A helical minibinder for a Roadblock/LAMTOR2 domain

The target is a Roadblock/LAMTOR2 domain-containing protein from Cyanobacteriota: MAINTQKLGNVLQNFVSITSNVQGAAMVTTDGLPLASCLPGSMDEERVSAMSAAMLSLGERIGRELGRGEMDRVYIHGQEGFSILTSCGADAVFLVLADKEAKQGVLMLEIKRALTELMLILS

The starting binder has 86 residues: SVEELKQSVEDTAARLKAELDALNAEVDAAGNNILARILVDTTYALHGLVERLLARGDAQSFRTGRYTAEVMESFMQMVIDELANN

Here is the predicted structure of the unmutated complex.
Amino acid sequence: MAINTQKLGNVLQNFVSITSNVQGAAMVTTDGLPLASCLPGSMDEERVSAMSAAMLSLGERIGRELGRGEMDRVYIHGQEGFSILTSCGADAVFLVLADKEAKQGVLMLEIKRALTELMLILS
Amino acid sequence: SVEELKQSVEDTAARLKAELDALNAEVDAAGNNILARILVDTTYALHGLVERLLARGDAQSFRTGRYTAEVMESFMQMVIDELANN
Repeated sequence: MAINTQKLGNVLQNFVSITSNVQGAAMVTTDGLPLASCLPGSMDEERVSAMSAAMLSLGERIGRELGRGEMDRVYIHGQEGFSILTSCGADAVFLVLADKEAKQGVLMLEIKRALTELMLILS
Repeated sequence: SVEELKQSVEDTAARLKAELDALNAEVDAAGNNILARILVDTTYALHGLVERLLARGDAQSFRTGRYTAEVMESFMQMVIDELANN
């Protein structure tokens, strides 16, 4: 059964629209291919997807080396905002871009809610 | 064309793999540099992603592979810098 990428896109569009301080979101395969995205127009979907897969690969290696188990989430706190990459099943990751005003607790709750919807579509 | 893009990515991946093999030998010879080892091993994983993207056979996969090769170059430069400073 094929993945319904239109439904994924709809969930991402809604998530970005209703979640304060979120600038974009994407669903990416572990091989770096975009499944769906809602990104600022200045961002190249394929480049963002490749960078997400590279972050996953590095995070998995670090986790293995330090005995932390499989990667669950990578959180990058930059001066202009946050990048959060969360595992979404065995073969996909959920990328969220938030501005520097985001409240981390609220953001993490909204990410969990979105992941529930995304996981149902992937199942 | 799609064939030209594929060939370009294949050529780039092959050249980067050869350079990565040389860096790996340098990291092996340098011994106990954990950061360099992690970066080299991750770069090998990225090369694997490029090969899988090439095998998919479509333009989107080839373009994604090209960007993945750019990340490989960045990690390889980080290895070079790490070895020079330690």

The site on the target has a loop region, from Thr30 to Pro34, and a helical face. Asp44, Glu46 and Arg47 cluster at one end of that face, Ala50, Ala54, Ser57 and Leu58 form its middle, and Arg61, Ile62 and Glu65 lie at the other end. The binder meets this surface with its second and third helices.

All structures and outcomes here are computed, not measured. Each variant makes one swap in the parent, the best design up to that point.

Swapping binder leucine 49 to isoleucine is predicted to enhance affinity. Both side chains rest against target Asp31 from the second helix. Elsewhere, binder Ile34 now reaches target Glu65, and binder Thr64 reaches target Gly32. The binder may settle a little differently, but the local contact does not explain the gain. This variant becomes the parent.

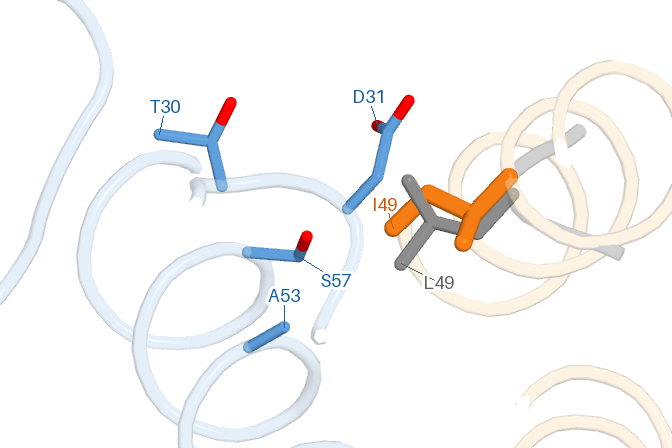
Leucine 49 (gray) to isoleucine (orange), with target Thr30, Asp31, Ala53 and Ser57 in blue. These views use one predicted model apiece and draw its polar contacts as dashes; the discussion ignores those that don't recur across predictions.

Were the binder to change valine 71 to isoleucine, the expected result would be little change in binding. From the third helix, valine touches target Ala54, and isoleucine extends to Ala50 and Met51. The added contact may be offset at target Arg61, which loses its contact with binder Ile38 and its salt bridge to binder Asp41. Valine stays.

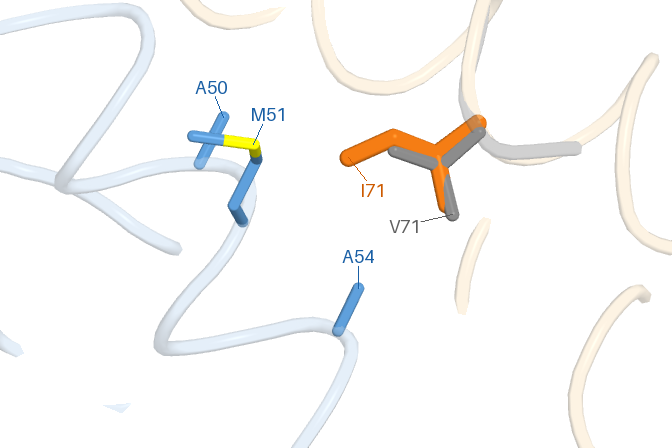
Valine 71 to isoleucine, with target Ala50, Met51 and Ala54.

Relative to the parent, a variant taking alanine 45 to aspartate is predicted to bind better. The alanine, on the second helix, makes no lasting contact. Aspartate forms a hydrogen bond to target Ser57 and a salt bridge with Arg61. Pairing a carboxylate with both a hydroxyl and a positive charge seems to outweigh the loss of binder Ile38's contact with that arginine. The swap is carried forward.

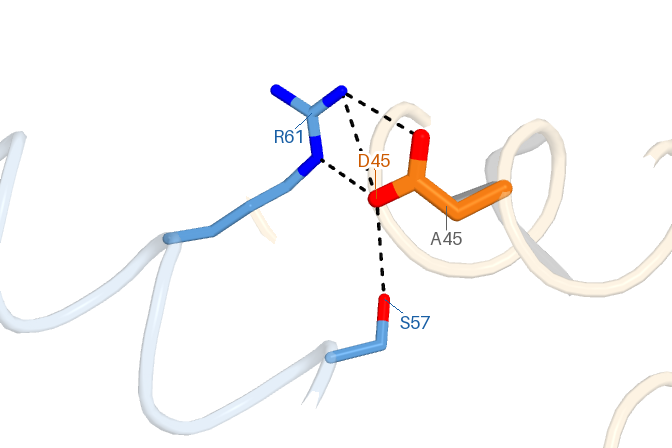
Alanine 45 to aspartate, with target Ser57 and Arg61.

Swapping binder arginine 56 to tyrosine sharply reduces predicted affinity. The arginine lies against target Leu33 from the second helix, whereas the tyrosine variant cannot be placed reliably on the target. A rigid ring may be a poor substitute for a long, charged side chain, and the swap is dropped.

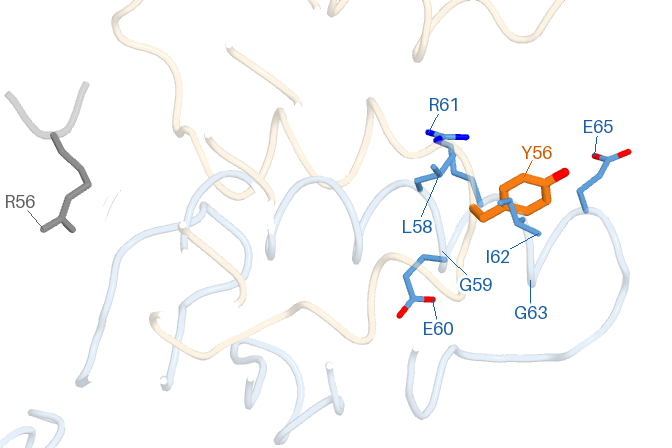
Arginine 56 to tyrosine, overlaid on the parent's pose, with target residues including Leu58, Arg61, Ile62 and Glu65.

Were the binder to change arginine 56 to methionine, the expected result would be a large loss of binding. Methionine is flexible and could in principle cover target Leu33, yet no dependable complex emerges. Since both uncharged replacements fare badly, arginine's charge may matter near this acidic loop. Arginine stays.

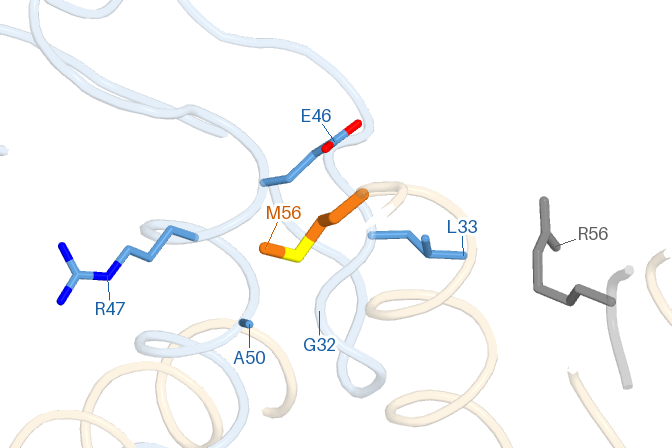
Arginine 56 to methionine, overlaid on the parent's pose, with target Gly32, Leu33, Glu46, Arg47 and Ala50.

Relative to the parent, which now carries Asp45, valine 71 to isoleucine is predicted to bind about the same. Isoleucine again adds target Ala50 and Met51 to the Ala54 contact, this time with no loss elsewhere. The extra contact therefore appears to be worth little in itself, and valine remains.

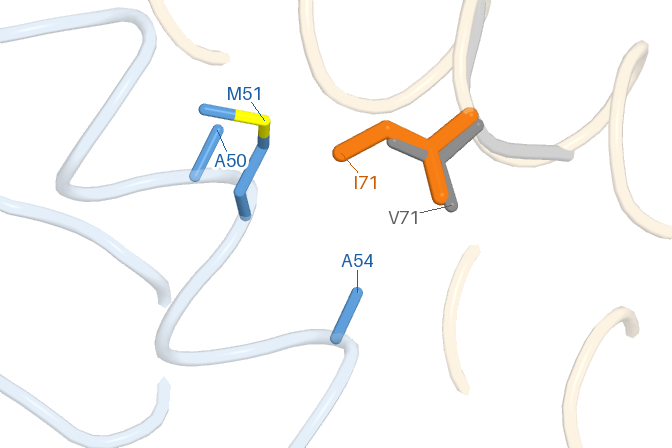
Valine 71 to isoleucine, beside target Ala50, Met51 and Ala54.

Swapping binder tyrosine 67 to glutamate greatly lowers computed affinity. This third-helix tyrosine lies across target Asp44, Glu46 and Arg47 and forms a hydrogen bond to Asp44. Glutamate gains a salt bridge with Arg47 but puts a negative charge close to Asp44, and binder Asp45, Arg63 and Thr64 lose some packing. Repulsion and the missing ring probably outweigh the new ion pair. The parent is kept.

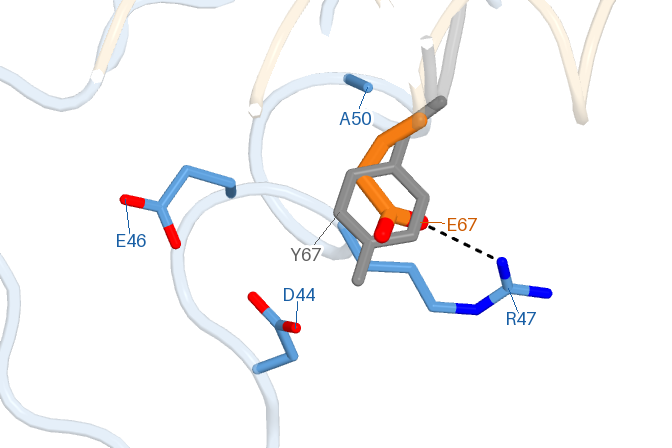
Tyrosine 67 to glutamate, with target Asp44, Glu46, Arg47 and Ala50.

Were the binder to change arginine 52 to glutamate, modelled binding would fall steeply. A salt bridge from the second helix to target Asp31 gives way to neighbouring negative charges, the likely cause. Binder Arg56 takes up a bridge to Asp31 without rescuing the variant, while binder Asp45 and Thr64 lose packing against target Arg61 and Leu33, respectively. Arginine is retained.

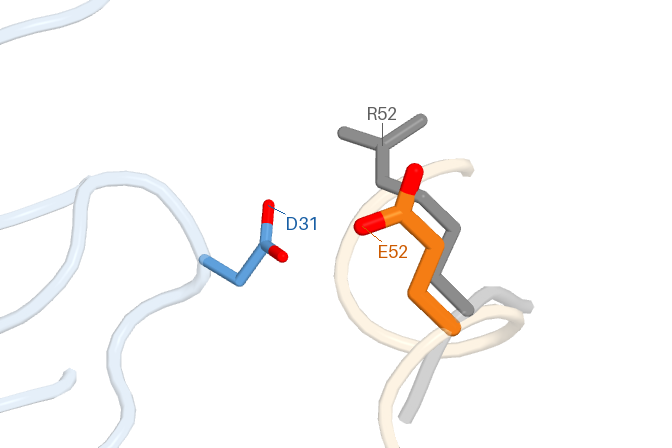
Arginine 52 to glutamate, with target Asp31.

Relative to the parent, a variant taking threonine 64 to tyrosine is predicted to bind far worse. Threonine, on the third helix, sits against target Gly32 and Leu33. With tyrosine, the binder's placement becomes uncertain. Glycine allows a close approach to the target backbone, which may leave no room for a ring. The swap is set aside.

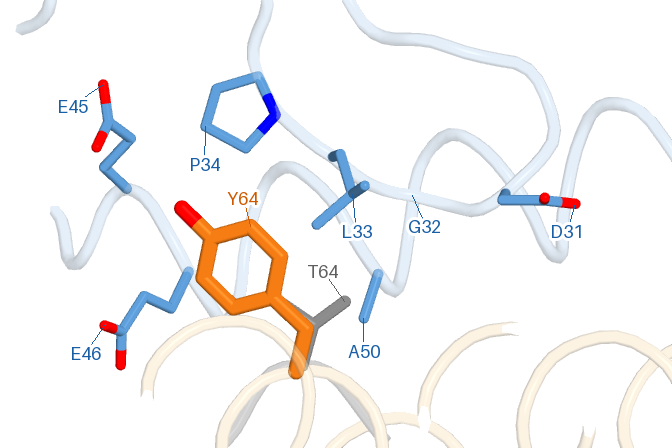
Threonine 64 to tyrosine, with target residues including Gly32, Leu33, Glu46 and Ala50.

Swapping binder tyrosine 67 to tryptophan is expected to reduce affinity severely. No trustworthy bound arrangement is found. Tryptophan remains aromatic but is bulkier and lacks tyrosine's hydroxyl, so the patch around target Asp44 seems to prefer the particular shape and hydrogen bonding of a phenol. Tyrosine stays.

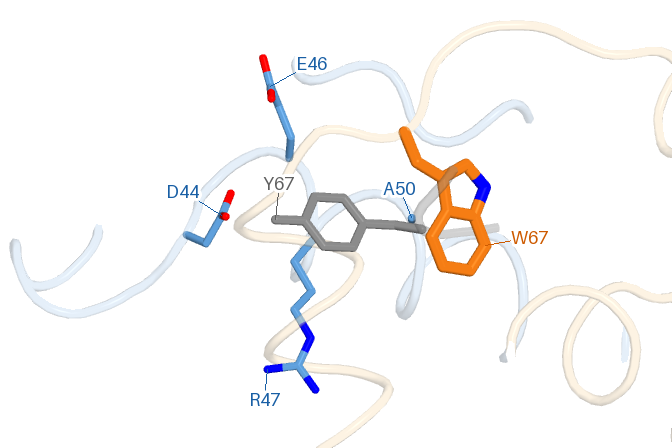
Tyrosine 67 to tryptophan, overlaid on the parent's pose, with target Asp44, Glu46, Arg47 and Ala50.

Were the binder to change isoleucine 49 to tyrosine, predicted binding would stay about level. Tyrosine keeps the contact with target Asp31, reaches Ala53 and forms a hydrogen bond to Ser57. Meanwhile binder Thr64 trades target Gly32 and Leu33 for Glu46, and binder Asp45 loses packing against target Arg61. Gains and losses may cancel, and the parent stands.

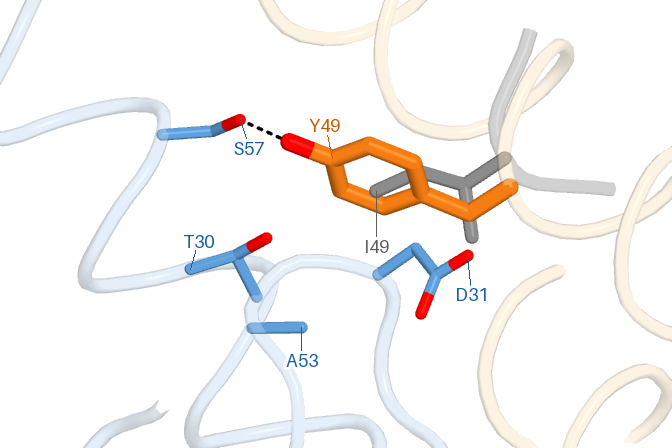
Isoleucine 49 to tyrosine, with target Thr30, Asp31, Ala53 and Ser57.

Relative to the parent, a variant taking threonine 42 to leucine is expected to bind much more weakly. The second-helix threonine fits against target Ser57 and Leu58, while the leucine variant has no well-defined position on the target. The helices may approach too closely here for a longer side chain. Threonine is kept.

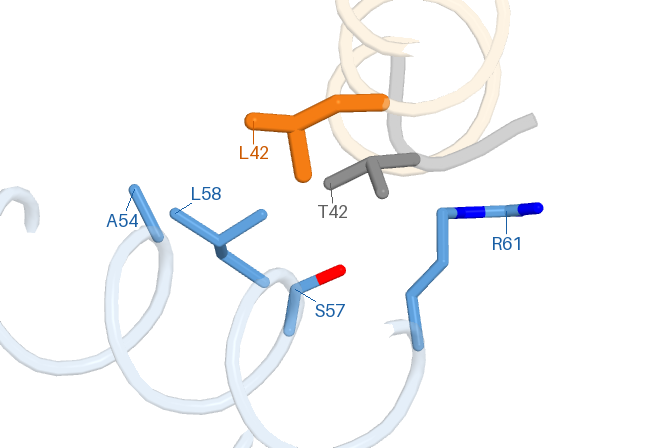
Threonine 42 to leucine, with target Ala54, Ser57, Leu58 and Arg61.

Swapping binder valine 71 to glutamate strongly reduces predicted affinity. Valine's contact with target Ala54 is nonpolar, and glutamate leaves the structure of the complex in doubt. A carboxylate would probably have to shed water here with no polar partner in return. The parent is unchanged.

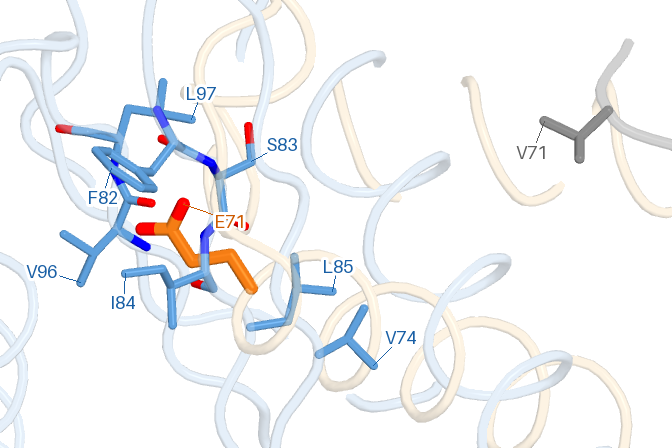
Valine 71 to glutamate, overlaid on the parent's pose, with target residues including Val74, Phe82, Ile84 and Val96.

Were the binder to change aspartate 41 to glycine, the computed result would be a large loss of binding. The aspartate lies against target Arg61, with which it forms a salt bridge in the starting design. The glycine variant yields no reliable complex. Losing a complementary charge and loosening the second helix could both contribute. Aspartate stays.

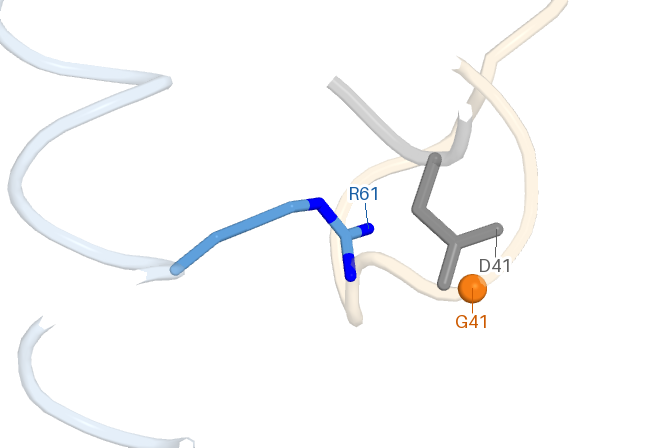
Aspartate 41 to glycine, overlaid on the parent's pose, with target Arg61.

Relative to the parent, a variant taking isoleucine 38 to tryptophan is predicted to bind far worse. From the second helix, isoleucine touches target Ile62 and Glu65, and tryptophan adds Arg61 and Leu66. However, binder Ile34 parts from target Glu65, and binder Asp45 loses packing against Arg61. The large ring may win its contacts at its neighbours' expense, and the swap is dropped.

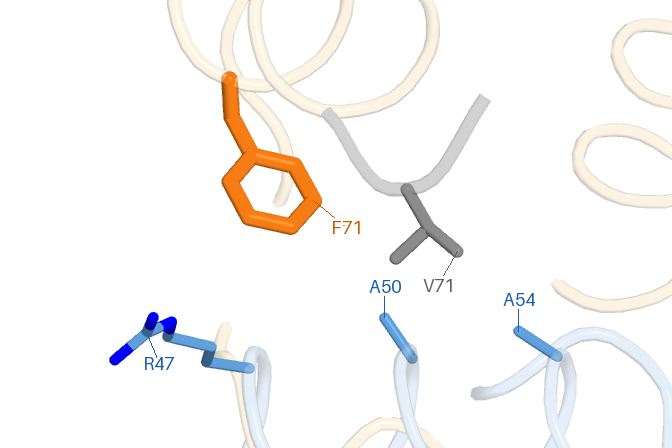
Valine 71 to phenylalanine, overlaid on the parent's pose, with target Arg47, Ala50 and Ala54.



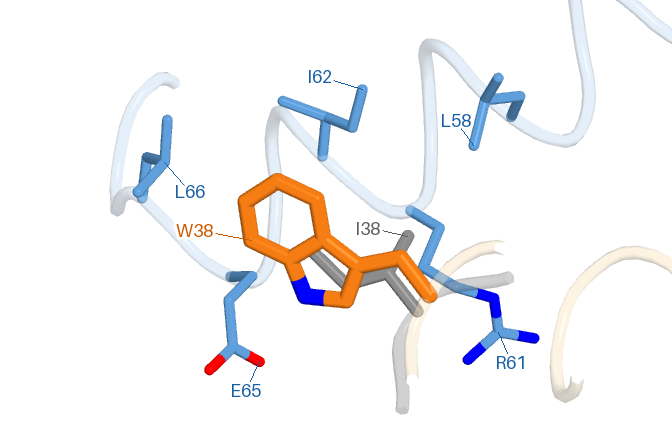
Isoleucine 38 to tryptophan, with target Leu58, Arg61, Ile62, Glu65 and Leu66.

Swapping binder valine 71 to phenylalanine, a variant made from the same parent just before the tryptophan one, greatly reduces predicted affinity. The binder can no longer be placed with confidence. The space over target Ala54 accepts valine or isoleucine but apparently not an aromatic ring. Valine is retained.

Were the binder to change isoleucine 34 to methionine, expected binding would be much the same. Either side chain touches target Glu65 from the second helix, and no other contact changes. This edge of the interface seems undemanding about shape. The parent stands.

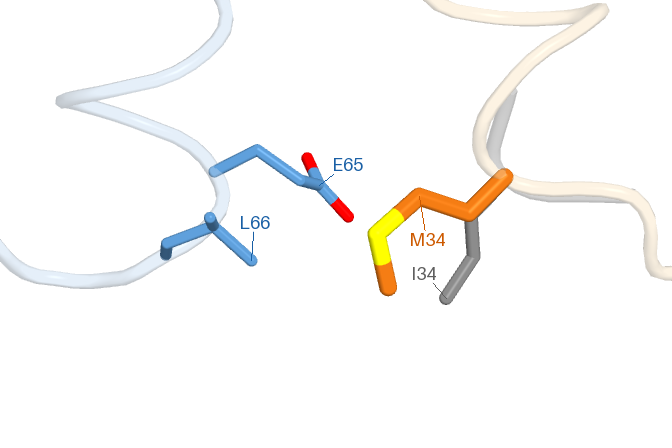
Isoleucine 34 to methionine, with target Glu65 and Leu66.

Relative to the parent, a variant taking threonine 64 to valine is predicted to bind better. Valine has nearly the same shape, with a methyl in place of the hydroxyl. It keeps target Gly32 and Leu33 and adds Glu46 and Ala50, while binder Gln60 gains a hydrogen bond to Glu46. A small, wholly nonpolar group appears to suit this narrow space. This variant becomes the parent.

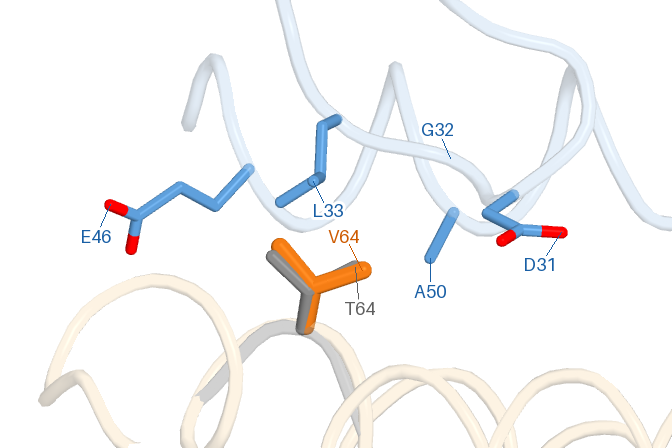
Threonine 64 to valine, with target Asp31, Gly32, Leu33, Glu46 and Ala50.

Swapping binder isoleucine 49 to lysine is roughly neutral for predicted affinity. Lysine keeps target Asp31, reaches Ala53 and forms hydrogen bonds to Ser57 and the Thr30 backbone. Binder Asp45 loses its own bond to target Ser57, so the new bonding may be largely an exchange. Isoleucine stays.

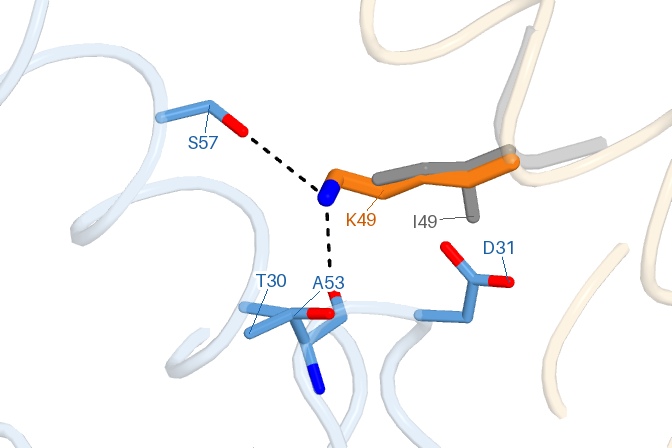
Isoleucine 49 to lysine, with target Thr30, Asp31, Ala53 and Ser57.

The best design carries Asp45, Ile49 and Val64, has a confidently modelled interface, and is predicted to bind far better than the start: SVEELKQSVEDTAARLKAELDALNAEVDAAGNNILARILVDTTYDLHGIVERLLARGDAQSFRVGRYTAEVMESFMQMVIDELANN

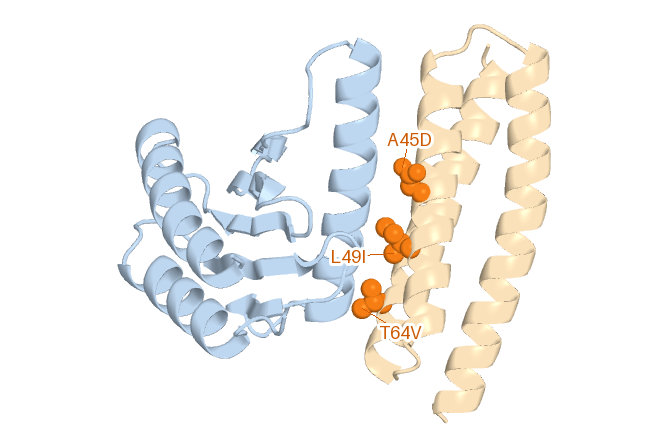
The final complex, with the target pale blue, the binder pale orange and the side chains that differ from the start as orange spheres.

The predictions favor a binder that matches the charges at the edges of this site. Binder aspartates 41 and 45 pair with target Arg61, and binder arginines 52 and 56 face target Asp31 and Leu33. Binder Tyr67 spans target Asp44, Glu46 and Arg47, where neither glutamate nor tryptophan can replace it.

For packing, they favor compact binder side chains: isoleucine at 38, threonine at 42, valine at 64, and valine or isoleucine at 71. Position 49 does better with isoleucine than leucine and also accepts tyrosine or lysine, while 34 accepts isoleucine or methionine. They disfavor added bulk at 38 and 42, aromatic rings at 64 and 71, glycine at 41, and negative charge beside target Asp31, Asp44 or Ala54.